Designing a nanobody against YmgB/AriR

A glutamate projects from a helix of the biofilm development protein YmgB/AriR, from Cyanobacteriota, bringing a negative charge to a site otherwise rich in arginines and nonpolar side chains. The structures and binding effects described here are all inferred by computation, and none is observed in an experiment.

Target sequence: MVSAAERQSSPALTGLIEQVIAAGQMNRSEHIQLTSAILADHSISDEERRRINRVLDYIQIGRLRLVD

Starting nanobody: QVQLVESGGGLVQAGDSLRLACAASGITFSVYVMGWFRQAPGKEREYIARINSDGSSTYYADSVKGRYTISRDNAKNTAYLQMNSLKPEDTANYYCAAVLSPDDSDDPEDYDYWGQGTQVTVSS

Predicted starting complex, target first:
């Protein structure tokens, strides 16, 4: 059985990104969760890292709003 | 787990039509941009069509524009590619793909999930 920390990496992150894209915005808690996943490094795949970085870039270029 | 499964391929004659379907599971389909790609033997994969998450915006490569129509049914978690006036040059393995994007994405390198493909063969 994979630990809870490792399970957090793929399905939970995918669901979080889906929620952010559907809402067109990201709140502070969601932003912290995504940035923390990147900093934890060894628990996510290169593909997951690319997806997270792409979502964070959407904020910088104005395609998603960062709220709170 | 995410699964994209293409169907509807086959052997047809030049001038025929085919309708491909891409059934998705393991994602919230309605928030994904869906794309179609094709690859002939010995050639690079070609990005041929894309439809945004609510179906309001589409893209077609010049090679298929006017002959192919992309559509989606979010209630059925399925994307479609209607291919008309098929030519031998359209012979390829056809793949559907999905990406999360808040708007129209034309970048073929961003796609995250891929089907295993369905073969379309058009004989002269």
């Amino acid at each position: 059985m994979v630990s809870a920390a490792e399970r957090q990496s793929s399905p939970a992150l995918t669901g979080l990104i889906e929620q952010v894209i559907a809402a067109g915005q990201m709140n502070r808690s969601e932003h912290i969760q995504l940035t923390s996943a990147i900093l934890a490094d060894h628990s996510i795949s290169d593909e997951e890292r690319r997806r997270i970085n792409r979502v964070l870039d959407y904020i910088q270029i104005g395609r998603l709003r960062l709220v709170d | 787990q995410v699964q994209l499964v293409e169907s509807g391929g086959g052997l047809v004659q030049a001038g025929d039509s085919l309708r491909l379907a891409c059934a998705a599971s393991g994602i919230t389909f309605s928030v994904y941009v869906m794309g179609w790609f094709r690859q002939a033997p010995g050639k690079e994969r070609e990005y041929i069509a894309r439809i945004n998450s609510d179906g309001s915006s589409t893209y077609y490569a010049d090679s298929v524009k006017g002959r192919y129509t992309i559509s989606r049914d979010n209630a059925k978690n399925t994307a479609y590619l209607q291919m008309n006036s098929l030519k031998p040059e359209d012979t390829a393995n056809y793949y559907c793909a999905a990406v999360l994007s808040p708007d129209d994405s034309d970048d073929p390198e961003d796609y995250d999930y891929w089907g295993q493909g369905t073969q379309v063969t058009v004989s002269s």

Numbering runs sequentially along each chain, without an antibody scheme. In the starting model, that glutamate, E18, hydrogen bonds with T28 and Y32 in the binder's CDR1 loop. In CDR3, L100 and P102 cover the target's I21, while D103, D110 and D112 meet its arginines. Each candidate is made from the best design so far.

V31 in the binder's CDR1 rests against the target's E18 and A22. Would you expect V31I to help this binder engage the target? Yes, it is predicted to help, and the mutation is carried forward. I31 stays against E18 but leaves A22, while the binder's S105 and Y113 gain hydrogen bonds to the target's R63 and T14, respectively. The larger side chain may shift how the nanobody sits, since its own contacts do not explain the gain.

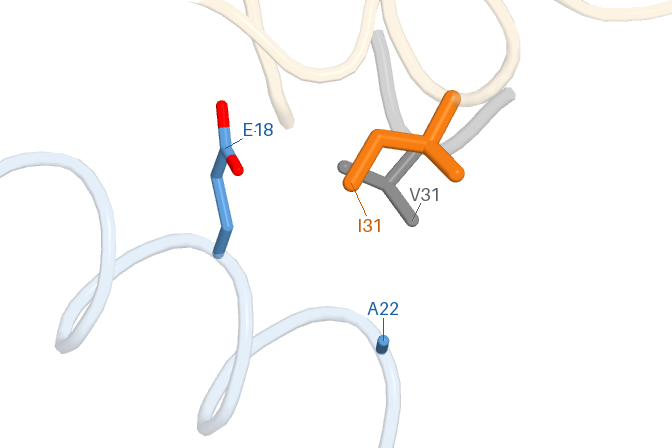
V31I is shown with the old side chain in gray, the new one in orange and the target's E18 and A22 in blue. Here and below, any dashes link polar atoms that lie close in one sampled model; some don't hold up in repeat predictions, and the text doesn't count them.

P102 in CDR3 nestles among the target's I21, Y58, R63 and L64. True or false: the P102Y candidate would outperform the best design so far in binding the target. False, it is predicted to underperform by a wide margin. Tyrosine keeps those neighbors and adds hydrogen bonds with I21 and Y58, but the binder's S105 loses its bond to R63 and D110 no longer lies against R54. Proline's compact, rigid ring may hold the loop in a shape that extra bonds cannot replace.

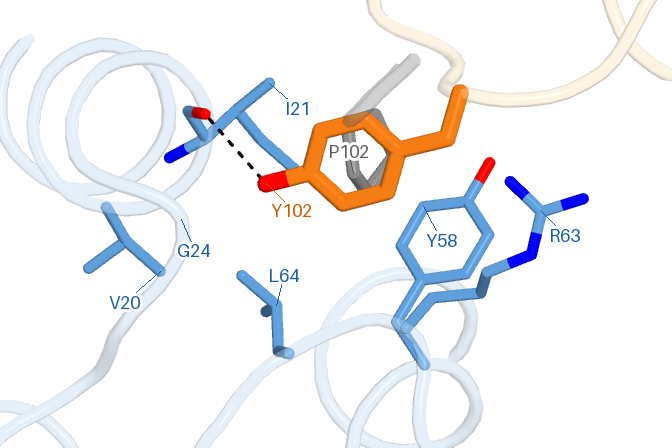
P102Y is shown among target residues including I21, Y58, R63 and L64.

I27 in CDR1 only grazes the target's T14 and E18. Is this nanobody a worse binder after I27N? Yes, its predicted binding is far worse. Asparagine makes no lasting target contact, the backbone of the binder's T28 loses its bond to E18, and L100 and P102 both come away from the target's I21. The isoleucine may support the interface indirectly, by holding CDR1 in shape.

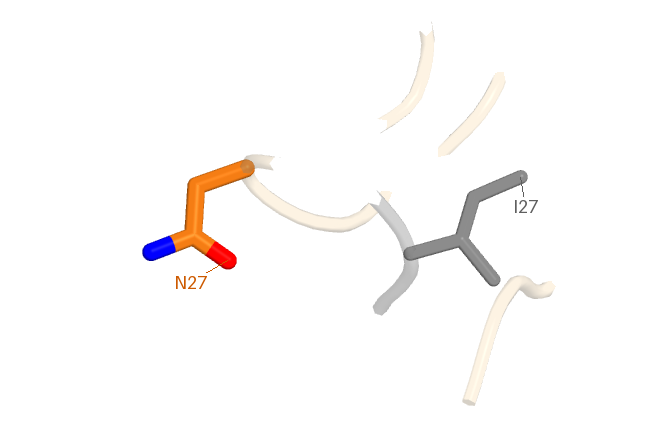
I27N is shown with the old binder laid onto the new pose and no target residue near enough to draw.

Y32 in CDR1 lies against the target's E18 and hydrogen bonds to it. Would you expect Y32R to help engagement? No, it is predicted to be a major hindrance. Arginine forms a salt bridge with E18, but the binder's T28 loses a hydrogen bond to that glutamate, I31 moves from E18 to I21, and L100 leaves the target's I17. The charge pair seems to come at the expense of the surrounding fit that tyrosine supports.

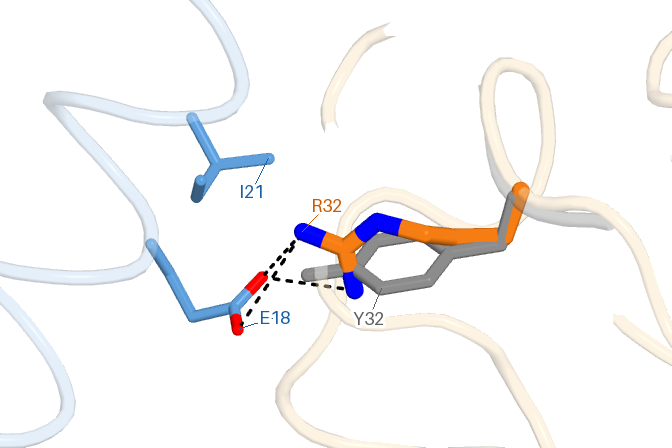
Y32R is shown near the target's E18 and I21, with the old binder laid onto the new pose.

D112 in CDR3 touches the target's R51 and forms a salt bridge with R54. True or false: the D112E candidate would outperform the best design so far. False, it is predicted to bind less well. Glutamate pairs with both arginines, yet the binder loses the T28 backbone bond and Y32 packing at E18, along with the S105 bond to R63. The longer acid may nudge the nanobody out of position elsewhere.

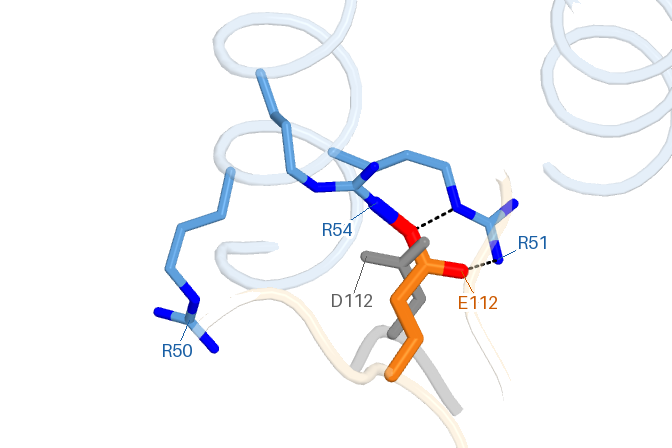
D112E is shown with the target's R50, R51 and R54.

L100 in CDR3 sits against the target's I17, E18 and I21. Does L100F make this nanobody a worse binder? Yes, its computed binding is much worse. Phenylalanine keeps I17 and I21 and reaches the target's V55, but gives up E18, while the binder's D110 gains a salt bridge with R54. These changes do not readily explain so large a drop, though a broad, flat ring may fit the patch less well than leucine.

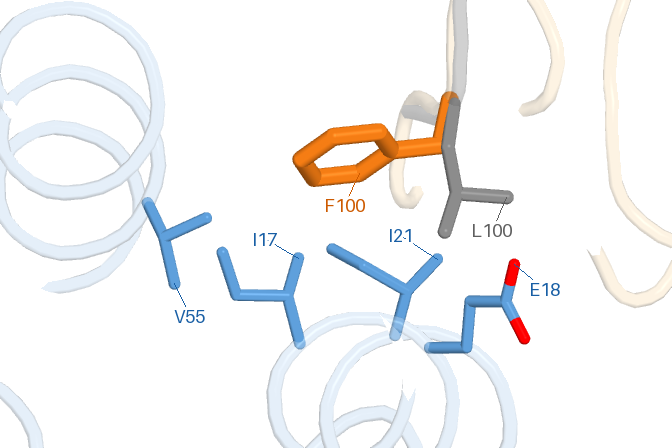
L100F is shown with the target's I17, E18, I21 and V55.

S101 in CDR3 makes only glancing contact with the target's I21, Y58 and R63. Would you expect S101Y to help the binder engage? No, it is expected to hinder engagement severely. The candidate has no reliable modelled placement, so its contacts cannot be read. There may be too little room for an aromatic ring between the binder's L100 and P102.

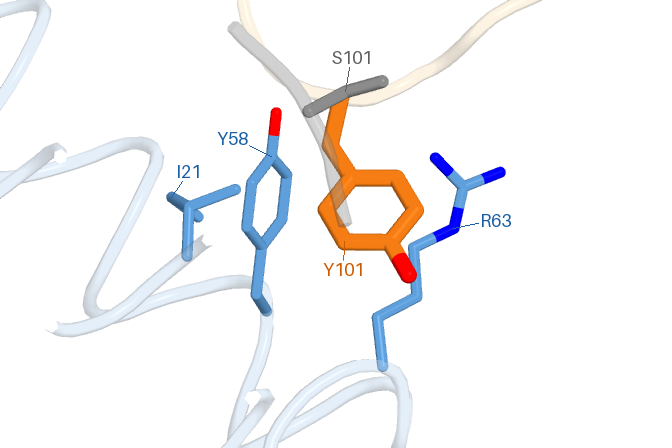
S101Y is shown with the target's I21, Y58 and R63.

Y113 in CDR3 hydrogen bonds to the target's T14 and leans on R51. True or false: the Y113F candidate would bind better than the best design so far. False, it is predicted to fall far short, and how it would sit on the target is uncertain. The mutation removes only a hydroxyl, which suggests that a polar tip is useful here, though it does not establish that the T14 bond itself is needed.

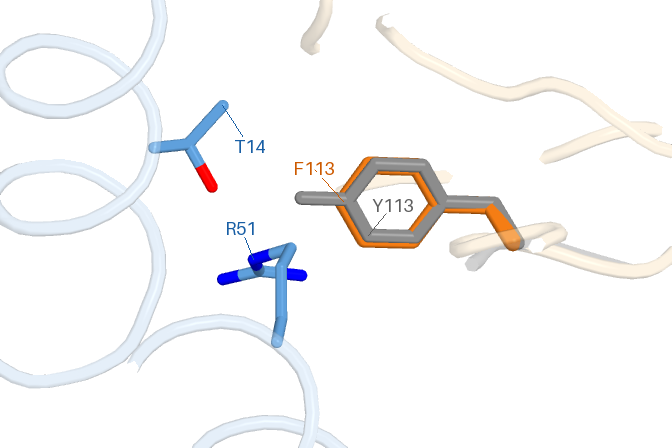
Y113F is laid onto the earlier design's pose beside the target's T14 and R51.

The binder's Y32 meets the target's E18 through both packing and a hydrogen bond. Is the nanobody a worse binder after Y32W? Yes, it is predicted to bind far worse, with no convincing arrangement of the complex. Tryptophan is aromatic and can donate a hydrogen bond, but its greater bulk and differently placed donor probably cannot reproduce tyrosine's fit.

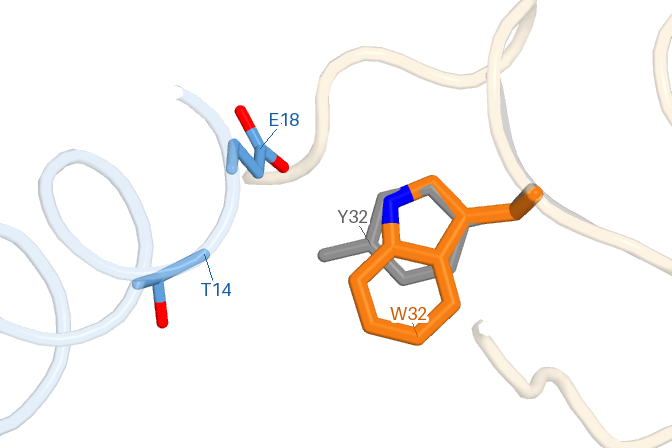
Y32W is laid onto the earlier design's pose beside the target's T14 and E18.

D103 in CDR3 forms a salt bridge with the target's R63. Would you expect D103E to improve engagement? No, it is predicted to hinder it. Glutamate keeps the bridge and adds packing against R63, but the binder's S105 loses its hydrogen bond to that arginine. The added length may disturb how the loop gathers around R63.

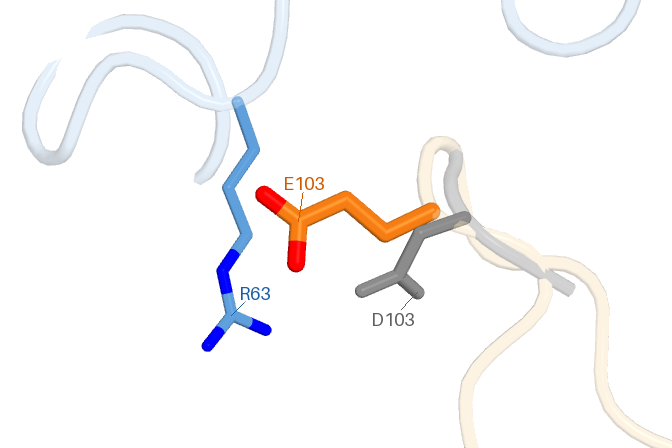
D103E is shown with the target's R63.

Y32S puts a small side chain in place of the CDR1 tyrosine that touches and hydrogen bonds to the target's E18. True or false: this candidate would outperform the best design so far. False, its predicted binding is far poorer, and no dependable pose emerges. Serine retains a hydroxyl but probably cannot carry it as far as E18, and it offers no ring to lie against the glutamate.

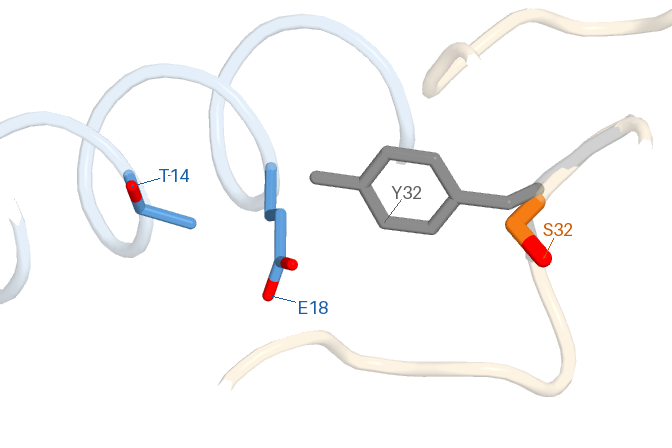
Y32S is overlaid on the earlier design's pose with the target's T14 and E18.

Y111 in CDR3 hydrogen bonds through its backbone to the target's R50. Is the nanobody a worse binder after Y111P? No, it is predicted to bind better, and Y111P joins V31I in the best design so far. Proline only brushes R50 and R54, but contacts change along the loop. The binder's P102 gains a backbone hydrogen bond to R63, and D106 gains a salt bridge with R63 and a hydrogen bond to Y58. In exchange, the D103 bridge to R63, the D110 packing against R54 and the Y113 bond to T14 disappear. Proline restricts the backbone and may favor a CDR3 shape that suits the site better.

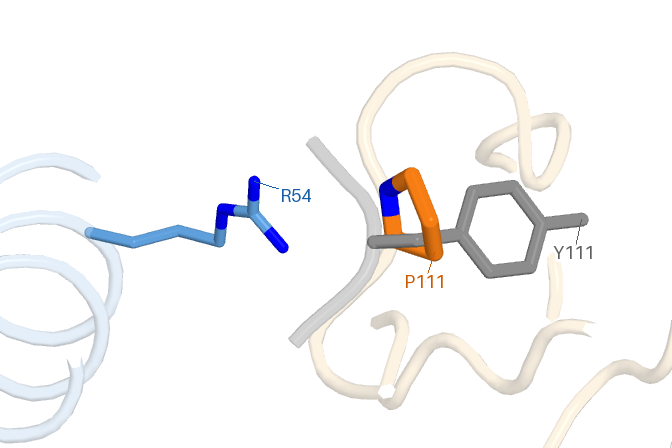
Y111P is shown with the target's R54.

T28 in CDR1 hydrogen bonds to the target's E18 through both backbone and side chain. Would you expect T28D to help this binder engage? No, it is predicted to hinder engagement greatly, leaving the binder's position unresolved. Aspartate replaces a hydrogen bond donor with a negative charge, which probably repels E18.

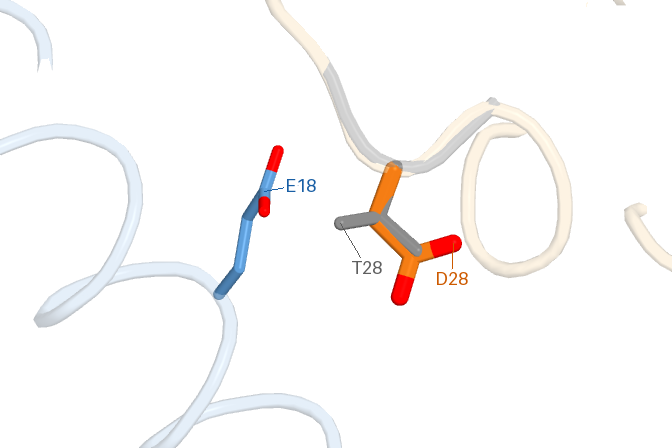
T28D is laid onto the earlier design's pose beside the target's E18.

The binder's P102 now has a backbone bond to the target's R63, besides fitting among I21, Y58, R63 and L64. True or false: the P102T candidate would outperform the best design so far. False, it is computed to underperform badly. Threonine touches the same residues but lacks the backbone bond, and the hydrogen bonds from S105 to R63 and from D106 to Y58 also vanish. As with tyrosine, the likely cost is the loss of proline's hold on the loop's shape.

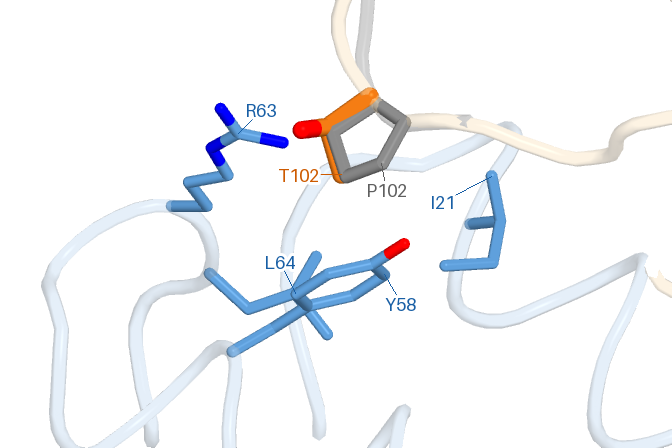
P102T is shown with the target's I21, Y58, R63 and L64.

Y32E puts an acid where the binder's tyrosine rests on the target's E18 and hydrogen bonds to it. Does this candidate bind worse than the best design so far? Yes, far worse in the prediction, which yields no trustworthy bound structure. The ring and its donor are both gone, and the new glutamate would probably face a like charge.

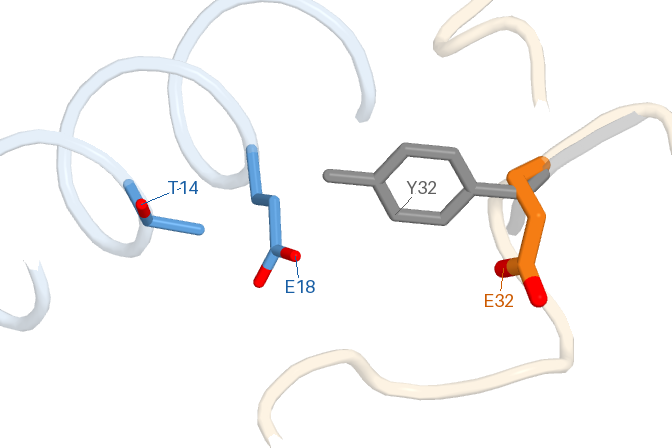
Y32E is overlaid on the earlier design's pose with the target's T14 and E18.

In the best design so far, Y113 of CDR3 leans on the target's R51 without bonding to T14. Would you expect Y113R to help engagement? No, predicted engagement seems about the same, and tyrosine stays. Arginine restores a hydrogen bond to T14 and still lies against R51, but brings positive charges close together. The bond and the repulsion may roughly cancel, and arginine's polar tip may be why it is tolerated where phenylalanine, in an earlier design, is not.

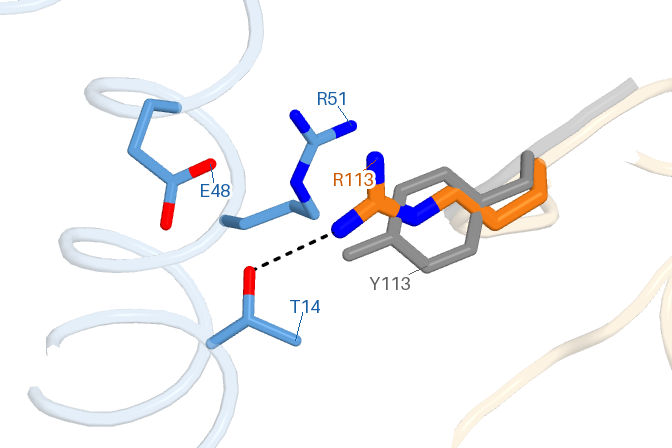
Y113R is shown with the target's T14, E48 and R51.

P102Q replaces the CDR3 proline that contacts the target's I21, Y58, R63 and L64 and bonds to R63 through its backbone. True or false: this candidate would outperform the best design so far. False, it is predicted to bind far worse and cannot be placed on the target with confidence. A flexible, polar glutamine probably supplies neither proline's backbone restraint nor its compact nonpolar surface.

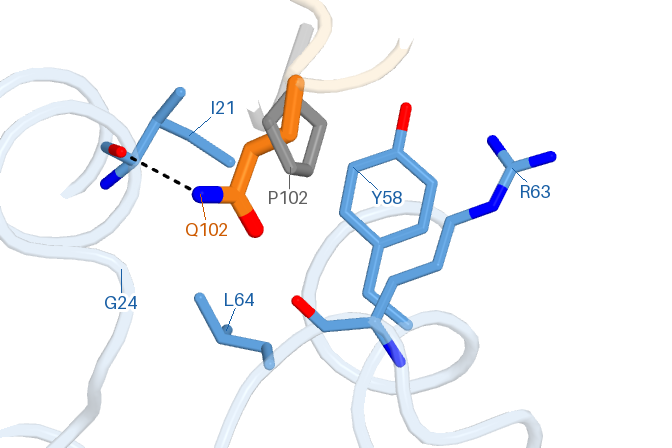
P102Q is shown among target residues including I21, Y58, R63 and L64.

The best design overall is V31I/Y111P. It is predicted to bind far better than the starting nanobody, and its interface is modelled with moderate confidence.

Final nanobody: QVQLVESGGGLVQAGDSLRLACAASGITFSIYVMGWFRQAPGKEREYIARINSDGSSTYYADSVKGRYTISRDNAKNTAYLQMNSLKPEDTANYYCAAVLSPDDSDDPEDPDYWGQGTQVTVSS

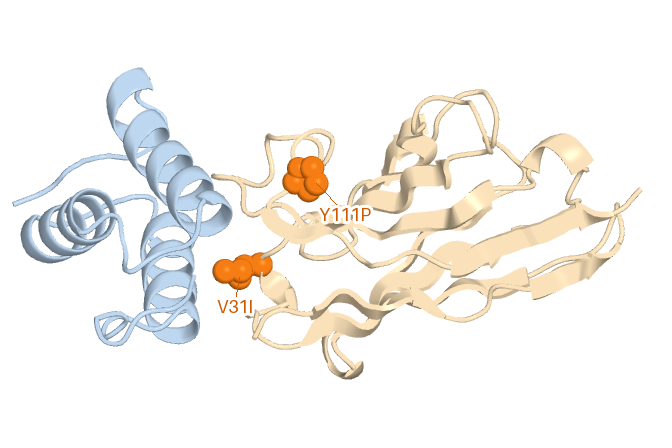
The final complex is shown with the target in pale blue, the binder in pale orange and the V31I/Y111P side chains as orange spheres.

The predictions favor a binder that surrounds the target's E18 with neutral hydrogen bond donors and close packing: threonine at 28, isoleucine at 31 and tyrosine at 32, with I27 as likely support. They favor leucine at 100 against the target's I17 and I21, a small serine at 101, and proline at 102 among I21, Y58, R63 and L64. The target's arginines are best met by short acids, with the binder's D106 joining S105 at R63, D110 at R50 and R54, and D112 at R51 and R54. Proline at 111 appears to help arrange this loop, and position 113 accepts a large side chain with a polar tip, either tyrosine or arginine.

The predictions disfavor placing acids beside the target's E18, replacing the binder's Y32 or P102, putting a polar asparagine at 27, adding aromatic bulk at 100 or 101, using phenylalanine at 113, and lengthening the aspartates at 103 or 112. On this target, a new salt bridge or hydrogen bond is not enough to improve predicted binding, and has to be weighed against what changes across both loops.